Side-chain swaps in a nanobody against a muconolactone isomerase domain protein

How can a binder grip a surface rich in charges that water already solvates well? This site on a bacterial muconolactone isomerase domain-containing protein mixes acidic and basic side chains with exposed backbone and small nonpolar patches, and a nanobody must compensate for the water it displaces. All structures and outcomes here are model predictions, unverified by measurement.

Target sequence: MALFAVLATQAPAAGEREVFLRRLPEGFAYTKELVDKGVIRHSWIRVGASGGLNIYDVDSHEELLSVLYSNPVSPHLRFEVIPLAEPESFDPAAYLSKWNAKTRNDSVGEAAHVH

Starting nanobody: EVQLVESGGGLVQPGRSLTLSCAASGFLVRRLRMGWYRQAPGKQRELVAAIVDRKIEYADSVKGRFTISRDNAKNSIYLQMNSLRPEDTALYYCAAKPLSRGGPDYWGQGTQVTVSS

Backbone model:
Amino acid sequence: MALFAVLATQAPAAGEREVFLRRLPEGFAYTKELVDKGVIRHSWIRVGASGGLNIYDVDSHEELLSVLYSNPVSPHLRFEVIPLAEPESFDPAAYLSKWNAKTRNDSVGEAAHVH
Amino acid sequence: EVQLVESGGGLVQPGRSLTLSCAASGFLVRRLRMGWYRQAPGKQRELVAAIVDRKIEYADSVKGRFTISRDNAKNSIYLQMNSLRPEDTALYYCAAKPLSRGGPDYWGQGTQVTVSS
């Protein structure tokens, strides 16, 4: 399981805005299906840009690629993909402990093993 | 097509154990908030246990007696019910809930558990 924030920006080519707008309901229906199945955990419309922000729960980069480009309006979207980890995945105390053990081992001159 | 199918209900004596199963299709159980709910006659449906990611929640009345589990390979969830009491008698439902607001809740048809002498 991997989490990705994906920023989508509307970017239809010149002369394709009407095609994009006519297909947009299909794009929303596709997104809703992904939300209902939990492939998208959270979905928001971006207030300051033409597009959206979705949090994807997928098993691989290949699944994410397939899911993004199966969207009926994906030819008119530009994606920015941001890999995510939970804050609990980083333990500052454990990091500091490893640093201190290395520093103590070097300073004392006796072998002390970092765990 | 989303489908949830419960099984494993029945009539058991107090103090005995029972395992409920829920098989899911149309989505992966690891992606949604999965849970067991129950409804006794004349009462409102209540949460029994839920699992999402690595977090598990139990109703106070079942803590220490019931265990929810998830098998991603079988796309199923289970409820191990130990030390059953007559007040556990209810129709037990499997449920799946999207994490996003406004998504539909998915429900099974339920499996009856009756705890009686």

Numbering runs sequentially along each chain, without an antibody scheme. At the start, the binder's CDR1 loop meets the target's Asp57, Asp59 and Glu63, CDR2 pairs with its Arg41, and CDR3 lies against its Asp36 and Arg41. Each trial makes one swap in the parent, the best binder so far.

Trial 1. Binder Pro104, in CDR3, rests against target Asp36. Does Pro104Gln strengthen binding? Prediction: Yes, it strengthens binding greatly, and this variant becomes the parent. Gln104 keeps the contact and hydrogen-bonds to Asp36 through its backbone, while binder Pro98 and Ser100 settle against target Val35. Proline lacks a backbone NH, so supplying one probably helps.

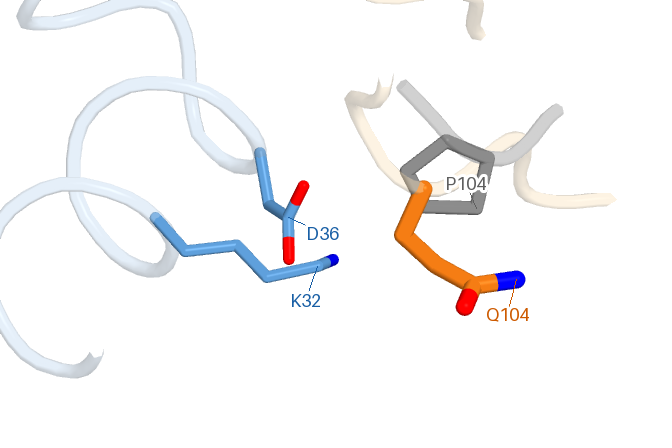
Pro104Gln, with the old side chain gray, the new one orange, and target Lys32 and Asp36 blue. Each close-up shows one of several predicted models, with close polar atoms joined by dashes; the description keeps to bonds found in a majority of the models.

Trial 2. Binder Pro98, in CDR3, lies against target Val35 and Asp36. Would Pro98Arg count as affinity maturation? Prediction: No, it erodes affinity, and the parent stays. Arg98 only grazes Val35. Binder Ser100 loses Val35 and its backbone bond with target Arg41, and binder Tyr106 leaves Asp36, suggesting that proline holds the loop in shape.

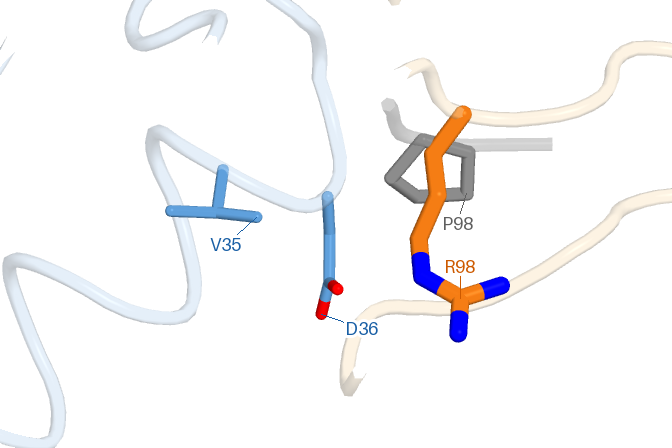
Pro98Arg beside target Val35 and Asp36.

Trial 3. Binder Gly103, in CDR3, just brushes target Lys32, Val35 and Asp36. Is Gly103Asn a gain-of-affinity swap? Prediction: No, it reduces affinity sharply, so glycine remains. The variant cannot be placed reliably, leaving no contacts to interpret. The loop may need glycine's small size or backbone freedom.

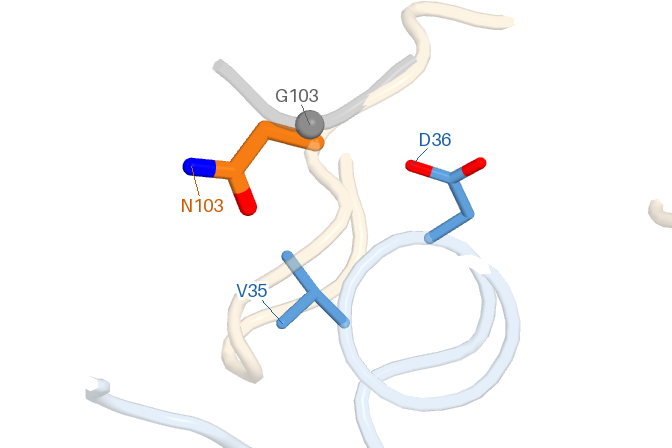
Gly103Asn laid onto the parent's pose, with target Val35 and Asp36.

Trial 4. Suppose Gly103Lys replaces that same lightly touching glycine. What happens to binding? Prediction: It probably weakens greatly, and the swap is dropped. Lys103 meets target Val35, and binder Arg54 gains a salt bridge to target Glu88. However, binder Pro98 and Ser100 leave Val35, and binder Gln104 loses its bond to target Asp36. A side chain here seems to displace the loop.

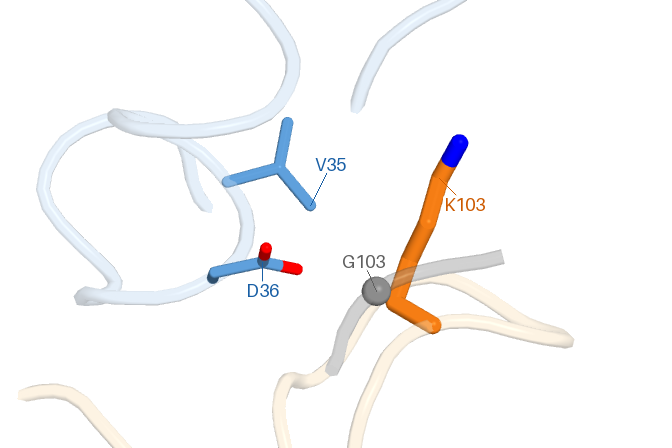
Gly103Lys near target Val35 and Asp36.

Trial 5. Binder Leu32, in CDR1, nestles against target Lys37 and Gly38. Is Leu32Phe a better, worse or equivalent binder? Prediction: A far worse binder, so leucine stays. No dependable arrangement of the complex emerges. The larger, rigid ring may fit poorly so near the target's backbone.

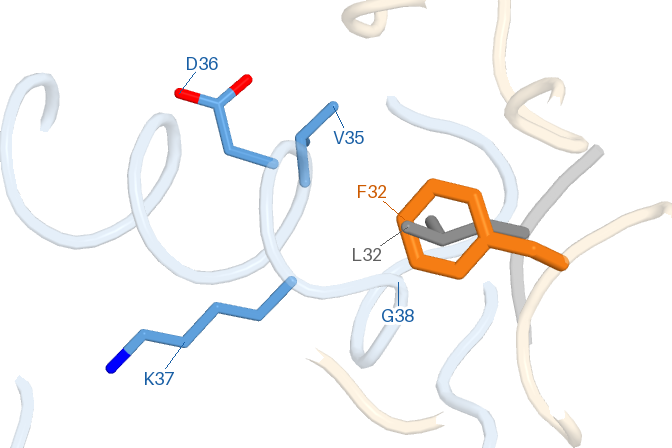
Leu32Phe with target Val35, Asp36, Lys37 and Gly38.

Trial 6. Binder Leu28, in CDR1, only skims target Asp59. Could Leu28Val give a tighter hold? Prediction: No, the hold stays similar, and the parent is kept. Val28 has no lasting target contact, and binder Ser100 slips off target Val35. Position 28 appears to contribute little.

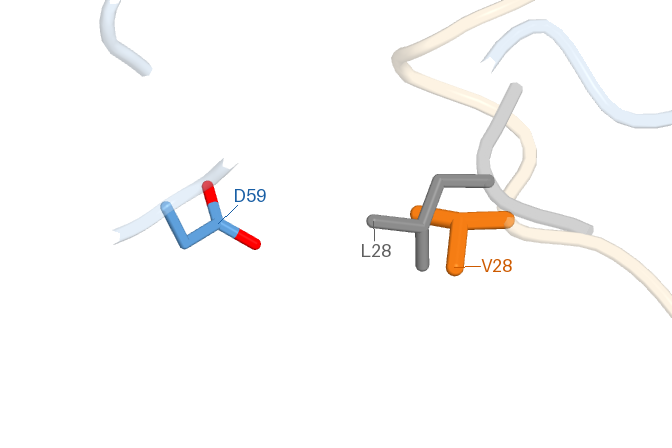
Leu28Val and target Asp59.

Trial 7. Binder Phe27, in CDR1, leans on target Lys37. Does Phe27Trp strengthen binding? Prediction: No, binding gets much weaker, and phenylalanine is retained. The variant's placement is uncertain, so contacts offer no explanation. A phenyl ring can lie along lysine's hydrocarbon stem, where an indole may be too bulky.

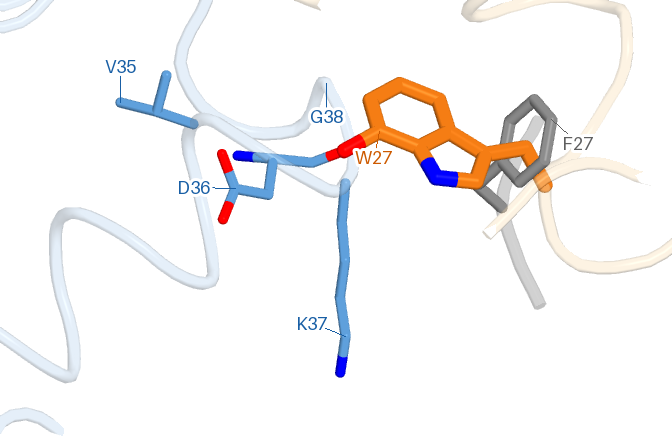
Phe27Trp with target Val35, Asp36, Lys37 and Gly38.

Trial 8. Binder Arg31, in CDR1, forms salt bridges with target Asp57, Asp59 and Glu63, hydrogen-bonds to the Asp57 backbone, and presses against target Gly38, Val39 and Asp57. Would Arg31His mature affinity? Prediction: No, it erodes affinity severely, so arginine stays. His31 keeps only Gly38, and binder Pro98 and Ser100 lose target Val35. Shorter and mostly neutral, histidine probably cannot satisfy the acidic cluster.

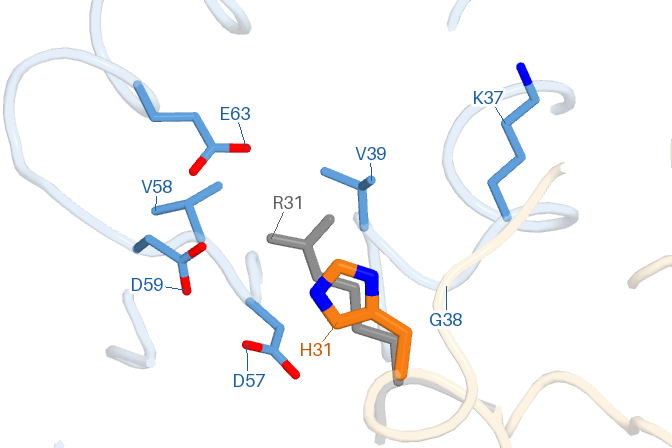
Arg31His with target Gly38, Val39, Asp57, Asp59 and Glu63.

Trial 9. Binder Gly102, in CDR3, scarcely reaches target Lys32. Is Gly102Tyr a gain-of-affinity swap? Prediction: Yes, affinity improves, and this variant becomes the parent. Tyr102 lies across target Lys32 and Val35, although binder Pro98 and Ser100 give up Val35. Covering the nonpolar parts of this helix with a ring plausibly outweighs that loss.

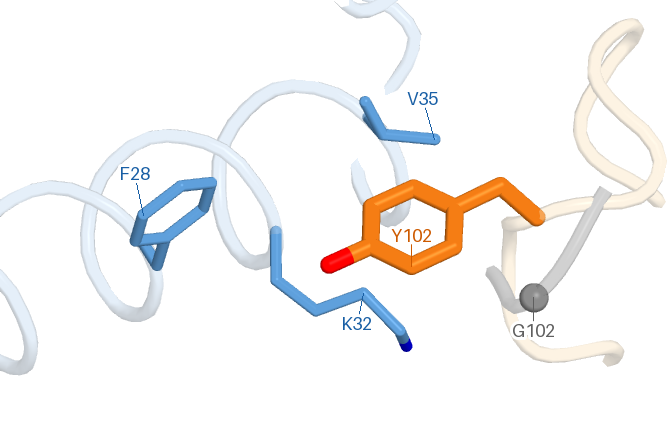
Gly102Tyr beside target Phe28, Lys32 and Val35.

Trial 10. Binder Gln104 hydrogen-bonds through its backbone to target Asp36. Suppose Gln104Lys is introduced: what happens to binding? Prediction: Probably little change, and glutamine is kept. Lys104 makes the same bond, which suggests that the backbone does the work and that either flexible side chain fits.

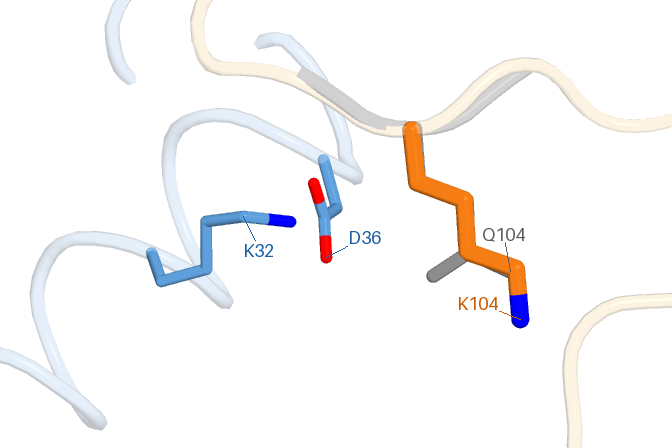
Gln104Lys near target Lys32 and Asp36.

Trial 11. Binder Ser100, in CDR3, shares a backbone-to-backbone hydrogen bond with target Arg41, on a strand. Does Ser100Phe make a better, worse or equivalent binder? Prediction: A much worse binder, so serine remains. Phe100 preserves the bond and adds contact with target Val35 and Ser43. These contacts do not explain the decline, though crowding is possible.

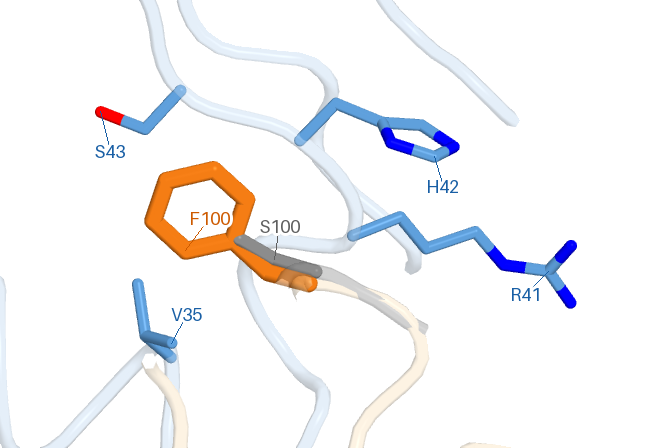
Ser100Phe with target Val35, Arg41, His42 and Ser43.

Trial 12. Binder Arg54, in CDR2, has no consistent partner on the target. Could Arg54Glu tighten the hold? Prediction: No, the hold is about the same, and the parent stands. Glu54 finds no steady partner either, so the reversed charge presumably faces solvent.

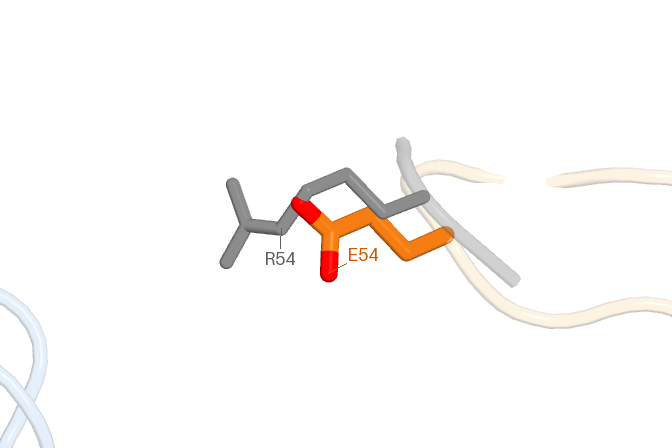
Arg54Glu, with no target residue close enough to draw.

Trial 13. In the parent carrying Tyr102, binder Arg31 touches target Gly38 and Val39, bonds to the target's Asp57 backbone, and pairs with its Asp59 and Glu63. Does Arg31His strengthen binding here? Prediction: No, binding gets far weaker, and arginine stays. His31 retains the packing and hydrogen bond and also rests on Asp57, but the salt bridges vanish. That points to charge as the missing ingredient.

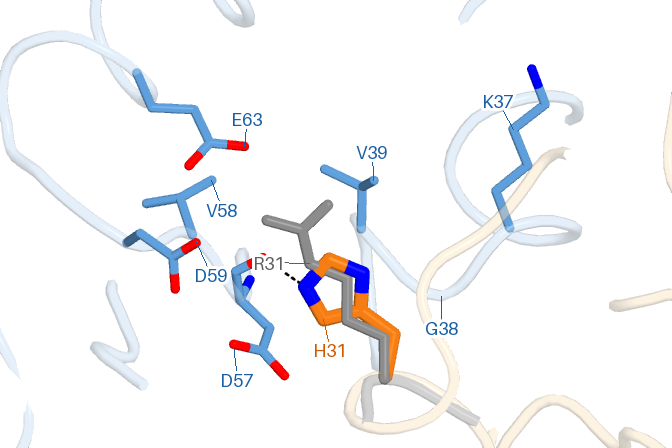
Arg31His in the Tyr102 parent, with target Gly38, Val39, Asp57, Asp59 and Glu63.

Trial 14. Binder Pro98 now rests only on target Asp36. Would Pro98Leu be an affinity-maturing change? Prediction: No, it erodes affinity heavily, so proline is kept. The variant has no trustworthy bound position. Since charged and nonpolar replacements both fare worse, proline's constrained backbone is probably what matters.

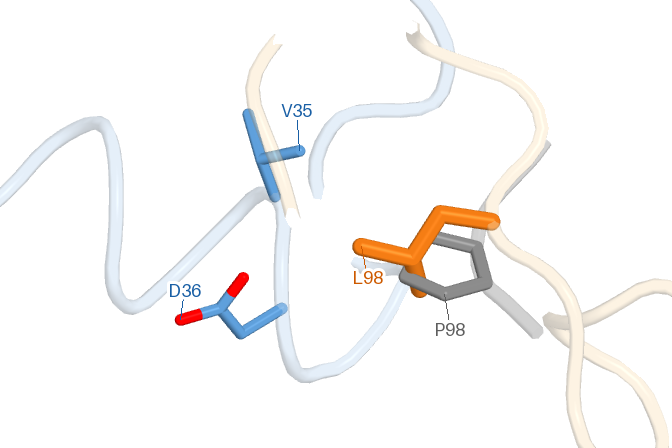
Pro98Leu beside target Val35 and Asp36.

Trial 15. Binder Tyr102 covers target Lys32 and Val35. Is Tyr102Leu a gain-of-affinity swap? Prediction: No, affinity is essentially unchanged, and tyrosine carries forward. Leu102 makes only glancing contact with target Lys32, Val35, Asp36 and Ser43. Having a sizeable side chain in place of glycine may therefore matter more than close aromatic packing.

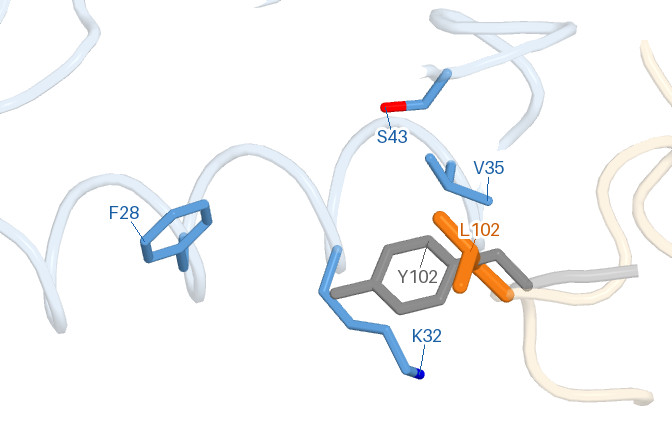
Tyr102Leu with target Phe28, Lys32, Val35 and Ser43.

Trial 16. Binder Leu32 still sits against target Lys37 and Gly38. Suppose Leu32Phe enters the current parent: what happens to binding? Prediction: It probably weakens a great deal, so leucine remains. Phe32 keeps those contacts, and new hydrogen bonds join the binder's Tyr102 backbone to target Lys32 and binder Tyr106 to the target's Asp36 backbone. Yet binder Phe27, Arg31 and Pro98 lose their respective links to target Lys37, Asp59 and Asp36. The ring seems to fit at the expense of the surrounding interface.

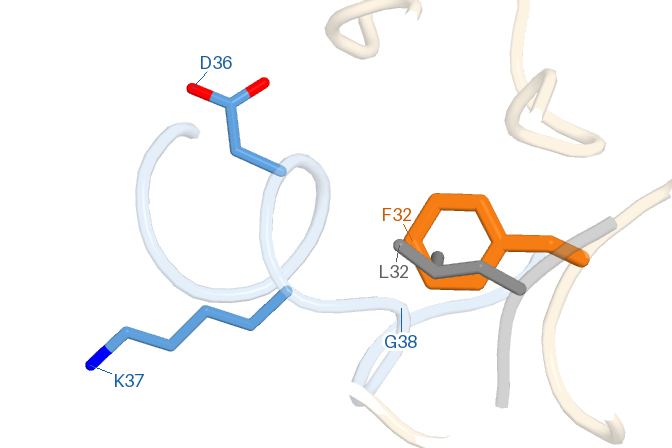
Leu32Phe near target Asp36, Lys37 and Gly38.

Trial 17. Binder Gln104 still bonds through its backbone to target Asp36. Could Gln104His give a tighter hold? Prediction: No, a far looser hold, and glutamine stays. The complex is too uncertain to show why. Histidine also has a backbone NH, so that alone appears insufficient, and its ring may fit less well than a flexible chain.

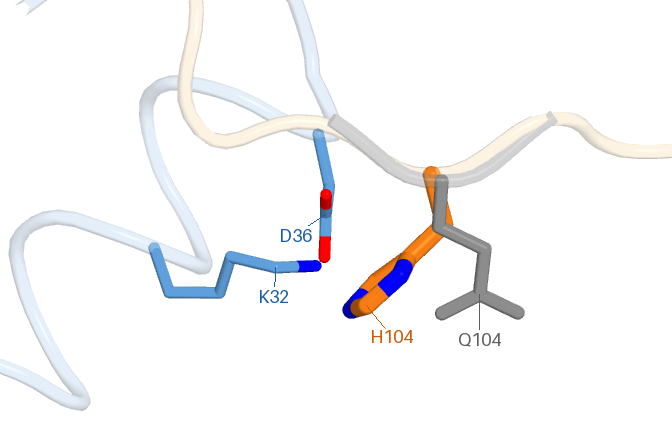
Gln104His laid onto the parent's pose, with target Lys32 and Asp36.

Which design ranks best overall? It is the one combining Pro104Gln and Gly102Tyr, predicted to bind far better than the start, with moderate confidence in its modelled interface.

Final nanobody: EVQLVESGGGLVQPGRSLTLSCAASGFLVRRLRMGWYRQAPGKQRELVAAIVDRKIEYADSVKGRFTISRDNAKNSIYLQMNSLRPEDTALYYCAAKPLSRYGQDYWGQGTQVTVSS

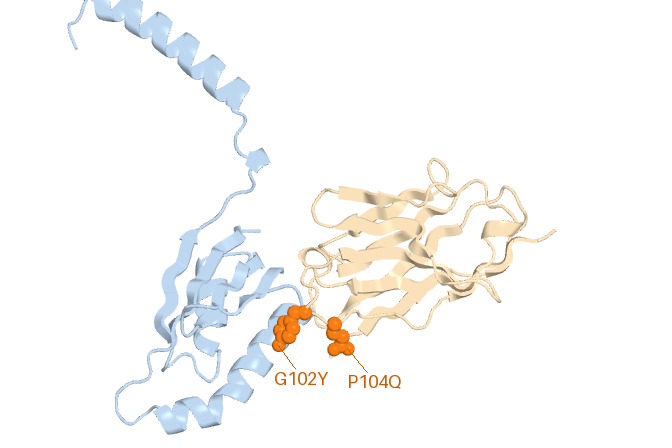
The final complex, with the target pale blue, the binder pale orange, and the side chains from Gly102Tyr and Pro104Gln as orange spheres.

What does this target want from a binder? In CDR1, the predictions favor a long, positive Arg31 facing the target's acidic cluster, with binder Phe27 and Leu32 against target Lys37. Binder Arg30 pairs with target Asp57 and Asp59, and binder Asp53 and Leu99 engage target Arg41, though no swap tests these positions.

In CDR3, they favor proline at 98, glycine at 103, and a small serine at 100, whose backbone bonds to target Arg41. Binder position 102 suits tyrosine or leucine near target Lys32 and Val35, while 104 suits glutamine or lysine, with its backbone bonded to target Asp36. Elsewhere, binder positions 28 and 54 tolerate the swaps tried. The predictions argue against replacing the binder's Pro98 or Gly103, putting histidine at 31 or 104, and adding aromatic bulk at 27, 32 or 100, even where that bulk brings new contacts.